Designing a nanobody against a RelE-like nuclease domain protein

The target was the Phage-Barnase-EndoU-ColicinE5/D-RelE like nuclease 3 domain-containing protein from Eubacteriales.

Target sequence, possibly a single domain: MNSHDNLFPVGIYNSLFNKILSITLPCGKIYQSGGLHKHISNRHPDCLKYLNSIPDIIDSPDYIGINPHEAKSIELVKKYDSNILVGIKLDLSKNYLYVASLYEISDAKVNRRLHGGRLKPFKKC

Starting nanobody, numbered sequentially along the chain: DVQLQESGGGLVQAGGSLRLSCAASGSILDFVYMGWWRQAPGKEREFVARIGSAGYTRLADSVKGRFTISIDSAENTLALQMNRLKPEDTAVYYCFAYDLGYYWGQGTQVTVSS

The predicted pose of the binder on its target:
């Protein structure tokens, strides 16, 4: 087994994300590193319970978008009791997509970002 | 081409235990997740459990506390430990894996007698 610094596949990048967002990220597996748990624990401890939901969020997000302050990245949002955002980035040195962040965003923030065009509705064809 | 083969089904008395296994032709750590669905006679398929490559699990409410899902990377197998079995658990159990699409095994029969 080839080890990518203990990388775990957690989703598949849908080529429709590129089409809808007019971007060119590589279509393939999205990984989670062993350090994600610690990162989320430090920054967003309330969201640790959603780690198991990352594959579902990647497979069928309700909204997708681009953080204008992050190059080579996308944001995927799925509504549960709260809106859960998964941030995905391209590791330029090793050329793979990884989950960089997991946190809640409010309904108000989702609505503002939809209105402003940062987020777009997504439907899995 | 991913091949999945279930084993370990059988007949067991209520209250008993069974352990199902699913062997995969490729490395199971390369799947996004693997899991089990079941189908009782005359009913639609029902989600039972899944486990991701990072080790996170999800179980249906009807089996929580009784079933445990695990990966044995040394044996390259997915396992479902089924304890305190009830007649309602009687079904064909299907292994599945997700990687670019879903792959399914052919199923193994579990029968729980009262």
């Amino acid at each position: 087994m080839n080890s990518h610094d203990n990388l775990f596949p957690v989703g598949i990048y849908n080529s429709l994300f590129n089409k809808i967002l007019s971007i060119t990220l590589p279509c393939g597996k999205i990984y989670q590193s062993g350090g994600l748990h610690k990162h989320i624990s430090n920054r967003h401890p309330d969201c640790l319970k959603y780690l198991n939901s990352i594959p579902d969020i990647i497979d069928s997000p309700d909204y997708i978008g681009i953080n204008p302050h992050e190059a080579k990245s996308i944001e995927l949002v799925k509504k549960y009791d709260s809106n859960i955002l998964v941030g995905i980035k391209l590791d330029l040195s090793k050329n793979y997509l990884y989950v960089a962040s997991l946190y809640e965003i409010s309904d108000a923030k989702v609505n503002r970002r939809l209105h402003g065009g940062r987020l777009k509705p997504f439907k899995k064809c | 081409d991913v091949q999945l083969q279930e084993s370990g089904g059988g007949l067991v008395q209520a209250g008993g235990s069974l352990r199902l296994s699913c062997a995969a032709s490729g490395s199971i750590l390369d799947f996004v997740y693997m899991g089990w669905w079941r189908q009782a006679p005359g009913k639609e398929r029902e989600f039972v459990a899944r486990i991701g490559s990072a080790g996170y699990t999800r179980l249906a409410d009807s089996v929580k506390g009784r079933f445990t899902i695990s990966i044995d990377s040394a044996e390259n197998t997915l396992a479902l430990q089924m304890n305190r079995l009830k007649p309602e658990d009687t079904a064909v159990y299907y292994c599945f894996a997700y990687d670019l699409g879903y792959y399914w095994g052919q199923g193994t029969q579990v029968t729980v007698s009262s």

All structures and binding effects here were predicted, not measured, and may be mistaken.

1. Changing the binder's Phe31 to Tyr and Asp99 to Tyr gave a predicted loss. Phe31 in CDR1 had only grazed target Pro9, while Asp99 in CDR3 had formed a salt bridge with target Lys29. The variant could not be placed reliably, so the missing charge was only a possible cause.

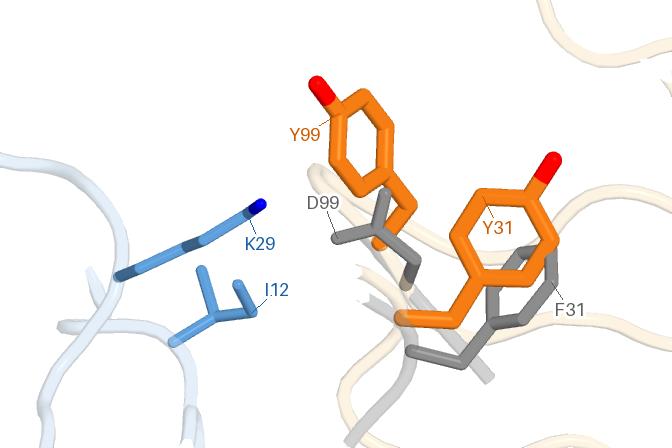
Asp99 to Tyr and Phe31 to Tyr with target Ile12 and Lys29, showing old side chains in gray, new ones in orange and target residues in blue. Each close-up shows one of several predicted models, with close polar atoms joined by dashes; only those that persist from model to model count as bonds in the text.

2. Ala54 to Leu with Asp99 to Val was expected to help, and the variant became the parent sequence. In CDR2, Leu54 kept alanine's contact with target Phe8 and also reached Gln32. Val99 gave up the salt bridge and merely brushed target Ile12 and Lys29, so the added packing may have outweighed that cost.

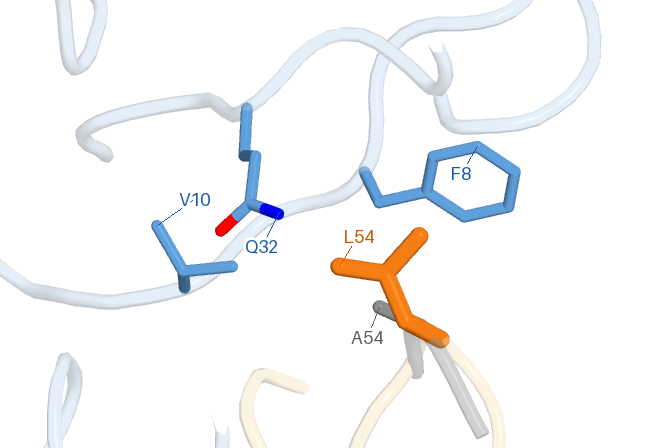
Ala54 to Leu beside target Phe8, Val10 and Gln32.

3. Arg50 to Met and Leu100 to Glu brought a large predicted loss. Arg50 in CDR2 had made a salt bridge with target Asp56 and a hydrogen bond to the backbone of target Asn52, while Leu100 in CDR3 had rested against target Ile12. No dependable complex emerged, perhaps because a polar site lost its charge and a hydrophobic one acquired a charge.

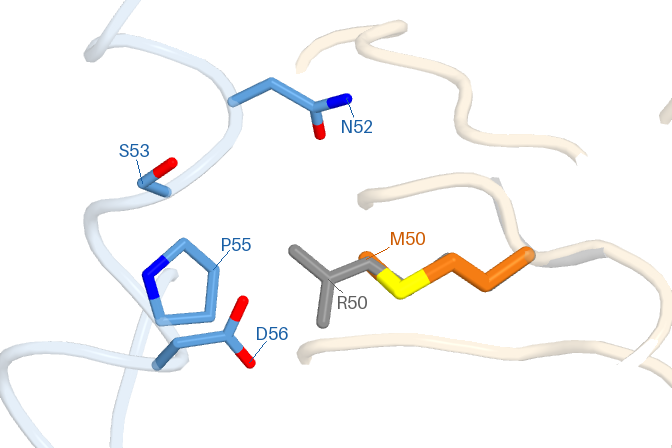
Arg50 to Met, overlaid on the parent's pose, with target Asn52, Ser53, Pro55 and Asp56.

4. With Leu29 to Tyr and Tyr56 to Phe, the design was inferior by the score. Position 29 stayed at the fringe near target Pro9, and Phe56, without the hydroxyl, still lay against target Leu51 and Asn52. The binder's Arg50 lost its hydrogen bond to target Asn52, an indirect effect that may have contributed.

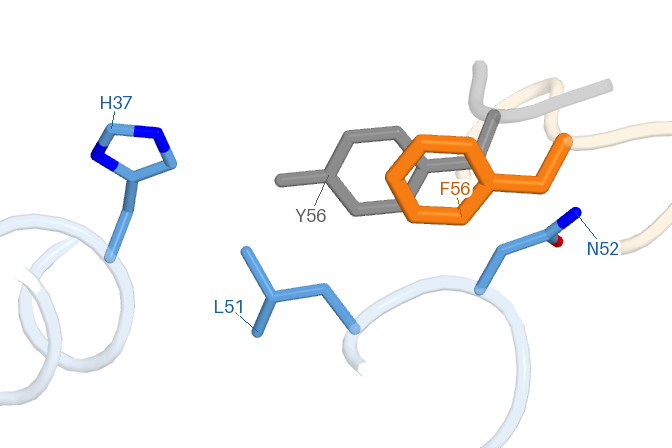
Tyr56 to Phe beside target His37, Leu51 and Asn52.

5. Arg50 to Trp plus Leu54 to Tyr was expected to hurt badly. The modelled placement was uncertain. Tryptophan could not replace arginine's salt bridge to target Asp56, and tyrosine may have been too bulky for leucine's spot on target Phe8 and Gln32.

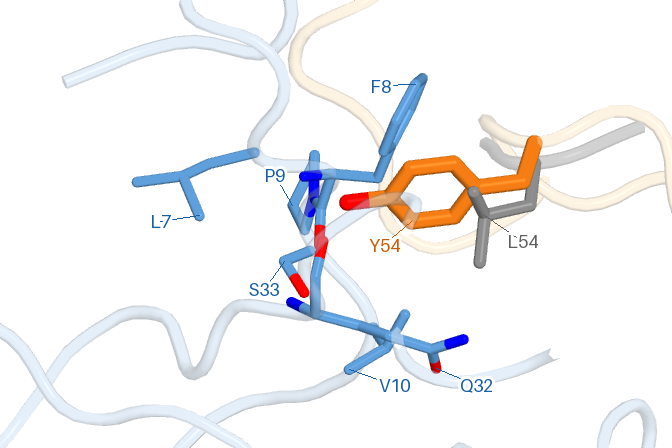
Leu54 to Tyr, overlaid on the parent's pose, with target residues including Phe8, Val10 and Gln32.

6. Leu54 to Ile and Thr57 to Arg produced a predicted loss. Ile54 still met target Phe8 and Gln32, and position 57 kept its backbone hydrogen bond to target Asn52. The contacts did not explain the result.

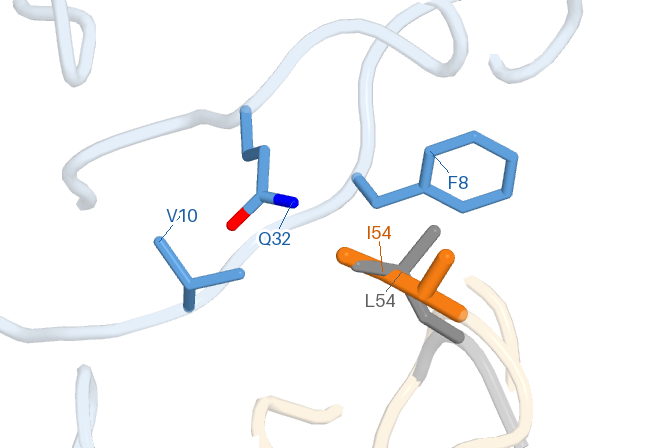
Leu54 to Ile beside target Phe8, Val10 and Gln32.

7. Thr57 to Ser with Val99 to Trp was far inferior by the score. No trustworthy pose was found. Thr57 had bonded to target Asn52 through its backbone, as serine also could, so the large ring introduced near target Ile12 and Lys29 seemed the likelier problem, though it was not tested alone.

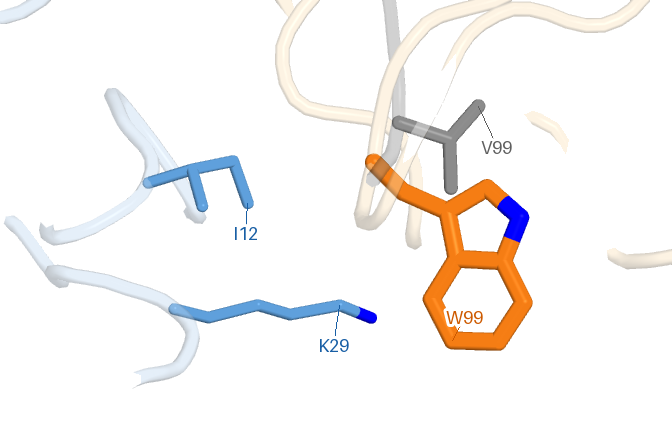
Val99 to Trp with target Ile12 and Lys29.

8. For Phe31 to Tyr and Tyr98 to Gly, the predicted loss was large. In the parent sequence, Tyr98 of CDR3 had leaned on target Ile12 and hydrogen-bonded to Asp59. Glycine had no side chain for either role and may have loosened the loop, and the binder's position was left unresolved.

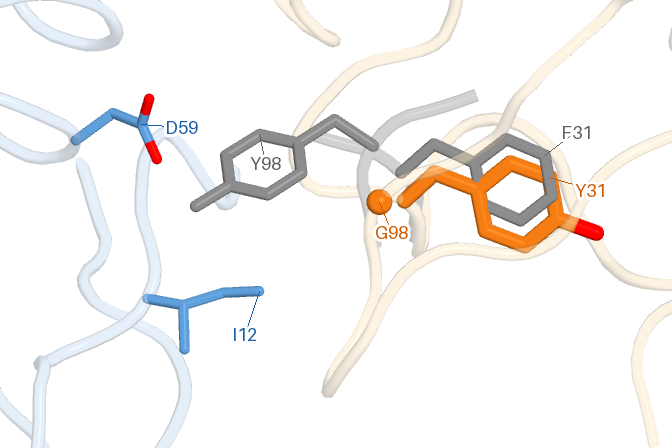
Tyr98 to Gly and Phe31 to Tyr with target Ile12 and Asp59.

9. Pairing Phe31 to Tyr with Arg50 to His was expected to hurt greatly. The complex was again uncertain. Histidine, shorter than arginine and mostly neutral, probably served target Asn52 and Asp56 poorly, although Tyr31 appeared only in losing variants and could have shared the blame.

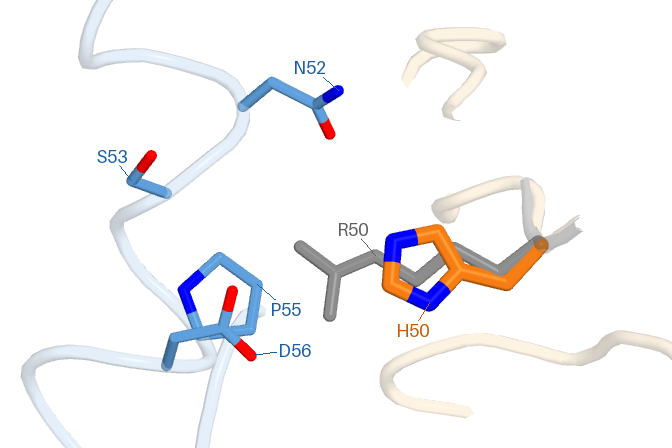
Arg50 to His, overlaid on the parent's pose, with target Asn52, Ser53, Pro55 and Asp56.

10. Tyr98 to Val and Leu100 to Met left the design inferior by the score. Val98 lost the bond to target Asp59 and scarcely reached Ile12, while Met100 lay on target Gly28 and Lys29 instead of Ile12. Uncovering that hydrophobic side chain may have been costly, and the binder's Arg50 also lost its bond to target Asn52.

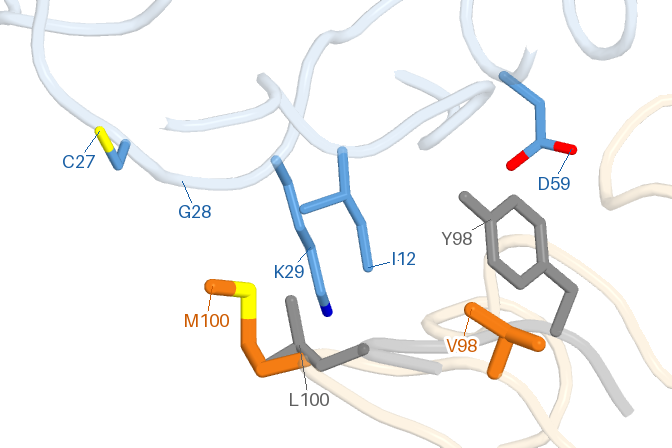
Leu100 to Met and Tyr98 to Val with target Ile12, Gly28, Lys29 and Asp59.

11. Tyr56 to Asn together with Tyr98 to His led to a large predicted loss. One tyrosine had covered target Leu51 and Asn52, and the other had engaged target Ile12 and Asp59. Smaller polar replacements plausibly packed less well, but there was no reliable structure to check.

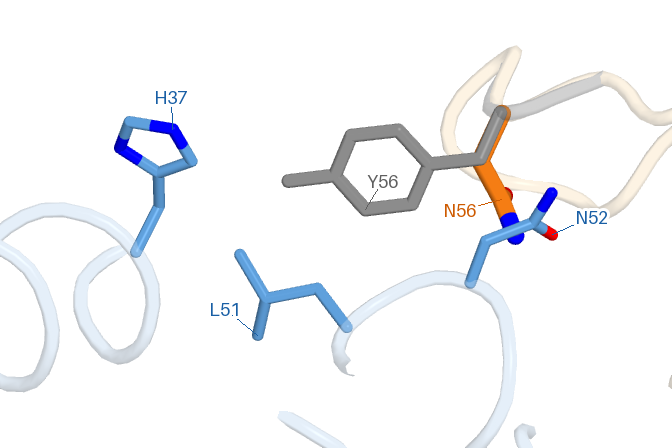
Tyr56 to Asn, overlaid on the parent's pose, with target His37, Leu51 and Asn52.

12. Phe31 to Leu and Tyr98 to His made a design far inferior by the score. It lacked a convincing pose. Since Phe31 had hardly touched target Pro9, disrupting Tyr98's contacts with target Ile12 and Asp59 was the simpler explanation, though Phe31 might have supported its own loop.

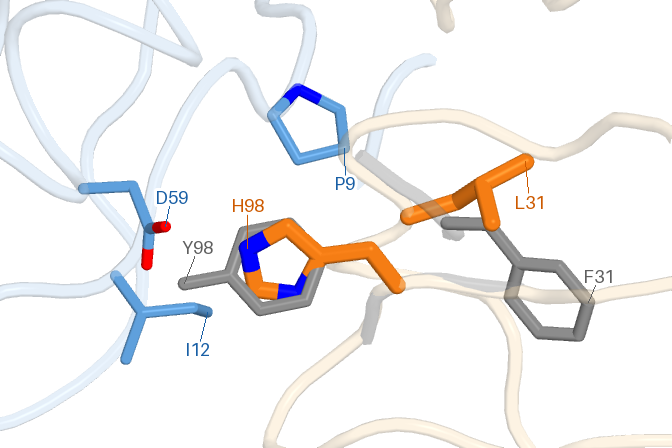
Tyr98 to His and Phe31 to Leu, overlaid on the parent's pose, with target Pro9, Ile12 and Asp59.

13. In CDR1, Leu29 to Pro and Tyr33 to Asn were expected to hurt severely. Leu29 had only skimmed target Ser3 and Pro9, whereas Tyr33 had sat against target Pro55. Removing that ring or constraining the loop with proline could explain why the binder had no clear placement.

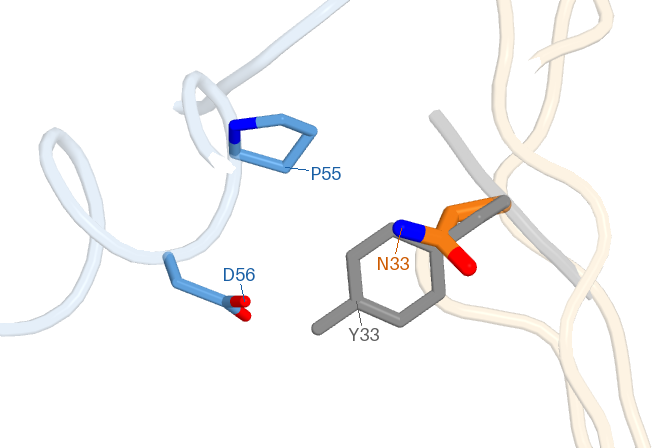
Tyr33 to Asn, overlaid on the parent's pose, with target Pro55 and Asp56.

14. Val32 to Ile and Leu100 to Phe gave a predicted gain, and both entered the parent sequence. Ile32 kept valine's contacts with target Pro9, Val10, Gly11 and Ile12 and reached Pro55, which valine had touched at the start but not in the parent. Phe100 retained target Ile12 and added Lys29. Larger hydrophobic side chains seemed to fill this surface better, though neither was tested alone.

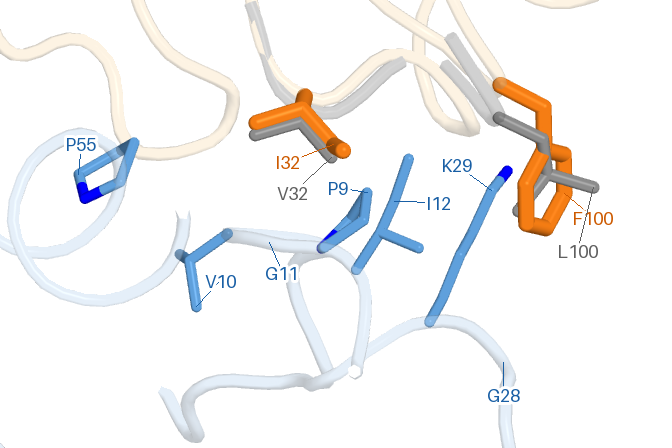
Val32 to Ile and Leu100 to Phe with target Pro9 through Ile12, Gly28, Lys29 and Pro55.

15. After Tyr33 to Ile and Ser53 to Thr, the binder was far inferior by the score. Its Tyr33 had covered target Pro55, and its Ser53 had nestled against target Pro9, hydrogen-bonding to that residue's backbone. Side chains that branch near the main chain may have fitted poorly, but the pose was too uncertain to tell.

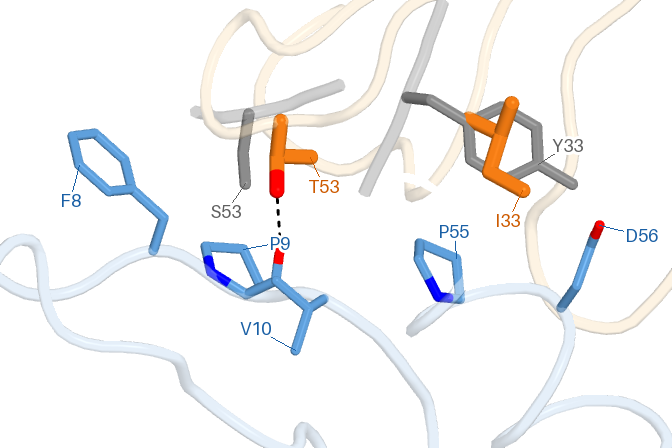
Ser53 to Thr and Tyr33 to Ile with target Phe8, Pro9, Val10, Pro55 and Asp56.

16. Tyr98 to Arg with Val99 to Asp was far superior by the score and became the parent sequence. Arg98 traded tyrosine's contacts with target Ile12 and Asp59 for a salt bridge to Asp59, and Asp99 restored the original bridge to target Lys29. The binder's Tyr102 also gained a hydrogen bond to target Asp59. Matching these opposite charges probably drove the joint benefit.

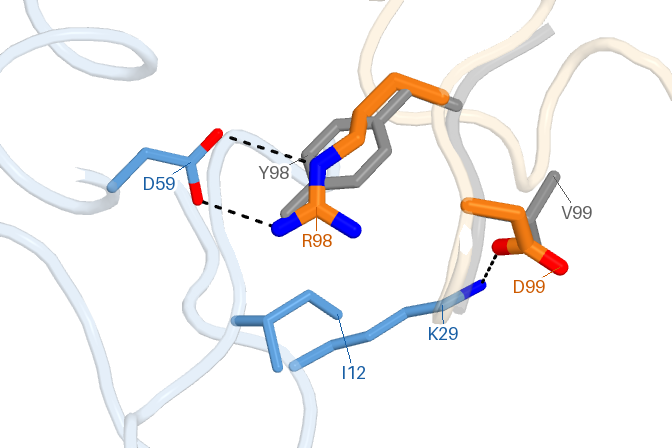
Tyr98 to Arg and Val99 to Asp with target Ile12, Lys29 and Asp59.

17. Tyr56 to Lys and Arg98 to Lys caused a large predicted loss. Lys56 kept target Asn52 but lost Leu51. Lys98 made no bridge to target Asp59 and only grazed Ile12, and the binder's Tyr102 lost its hydrogen bond. Positive charge alone was apparently insufficient here, perhaps because lysine lacks arginine's reach and broad bonding group.

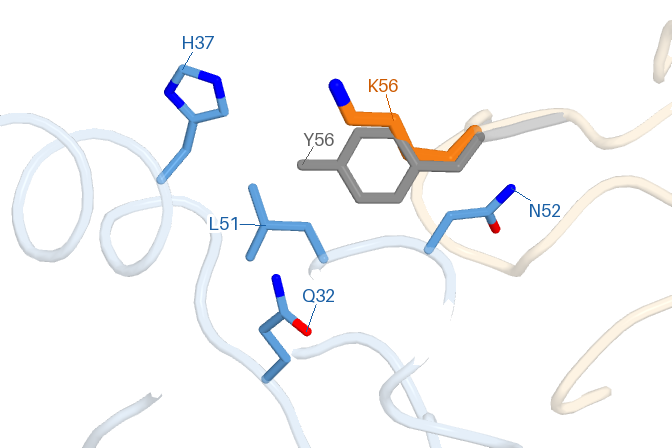
Tyr56 to Lys beside target Gln32, His37, Leu51 and Asn52.

18. Changing the binder's Ser53 to Asn and Arg98 to Tyr was expected to hurt considerably. No reliable arrangement emerged. Tyrosine forfeited the salt bridge to target Asp59, but earlier parents had accommodated it, suggesting that asparagine also fitted poorly against target Pro9.

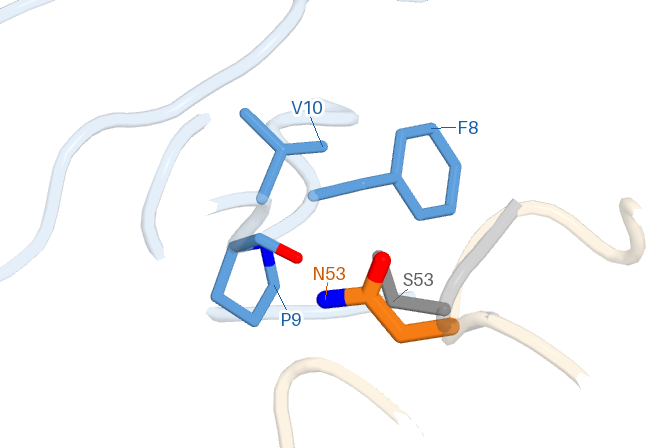
Ser53 to Asn, overlaid on the parent's pose, with target Phe8, Pro9 and Val10.

The best design came from trial 16, with a confidently modelled interface and a large predicted gain over the start. It carried Val32 to Ile, Ala54 to Leu, Tyr98 to Arg and Leu100 to Phe, with Asp99 restored.

Final sequence: DVQLQESGGGLVQAGGSLRLSCAASGSILDFIYMGWWRQAPGKEREFVARIGSLGYTRLADSVKGRFTISIDSAENTLALQMNRLKPEDTAVYYCFARDFGYYWGQGTQVTVSS

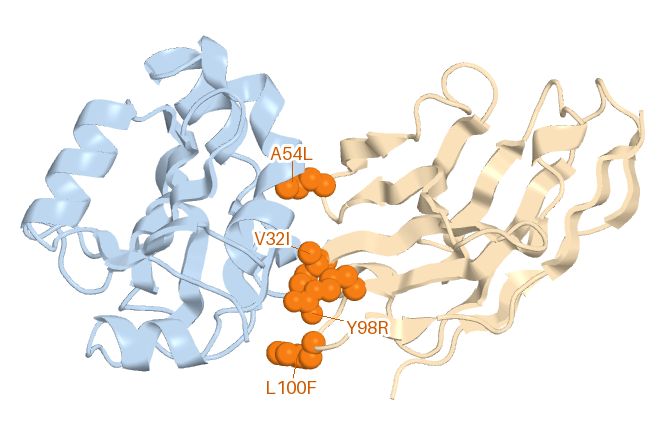
The final complex, with the target in pale blue, the binder in pale orange and side chains that differ from the start as orange spheres.

The predictions favored a binder combining hydrophobic packing with matched charges. For packing, they favored Ile32 along the target's Pro9 to Ile12 strand, Leu54 on target Phe8 and Gln32, and aromatic rings elsewhere: Tyr33 on target Pro55, Tyr56 on target Leu51 and Asn52, and Phe100 on target Ile12, Gly28 and Lys29. For polar contacts, they favored Arg50 and Arg58 facing target Asp56, Arg98 and Tyr102 facing target Asp59, Asp99 facing target Lys29, and a small serine at binder position 53 bonding to target Pro9.

Because changes came in pairs, the warnings were tentative. The predictions favored designs that avoided replacing Arg50, swapping Arg98 for lysine, removing the rings at binder positions 33 and 56, enlarging the binder's Ser53, or putting a bulky aromatic at position 99.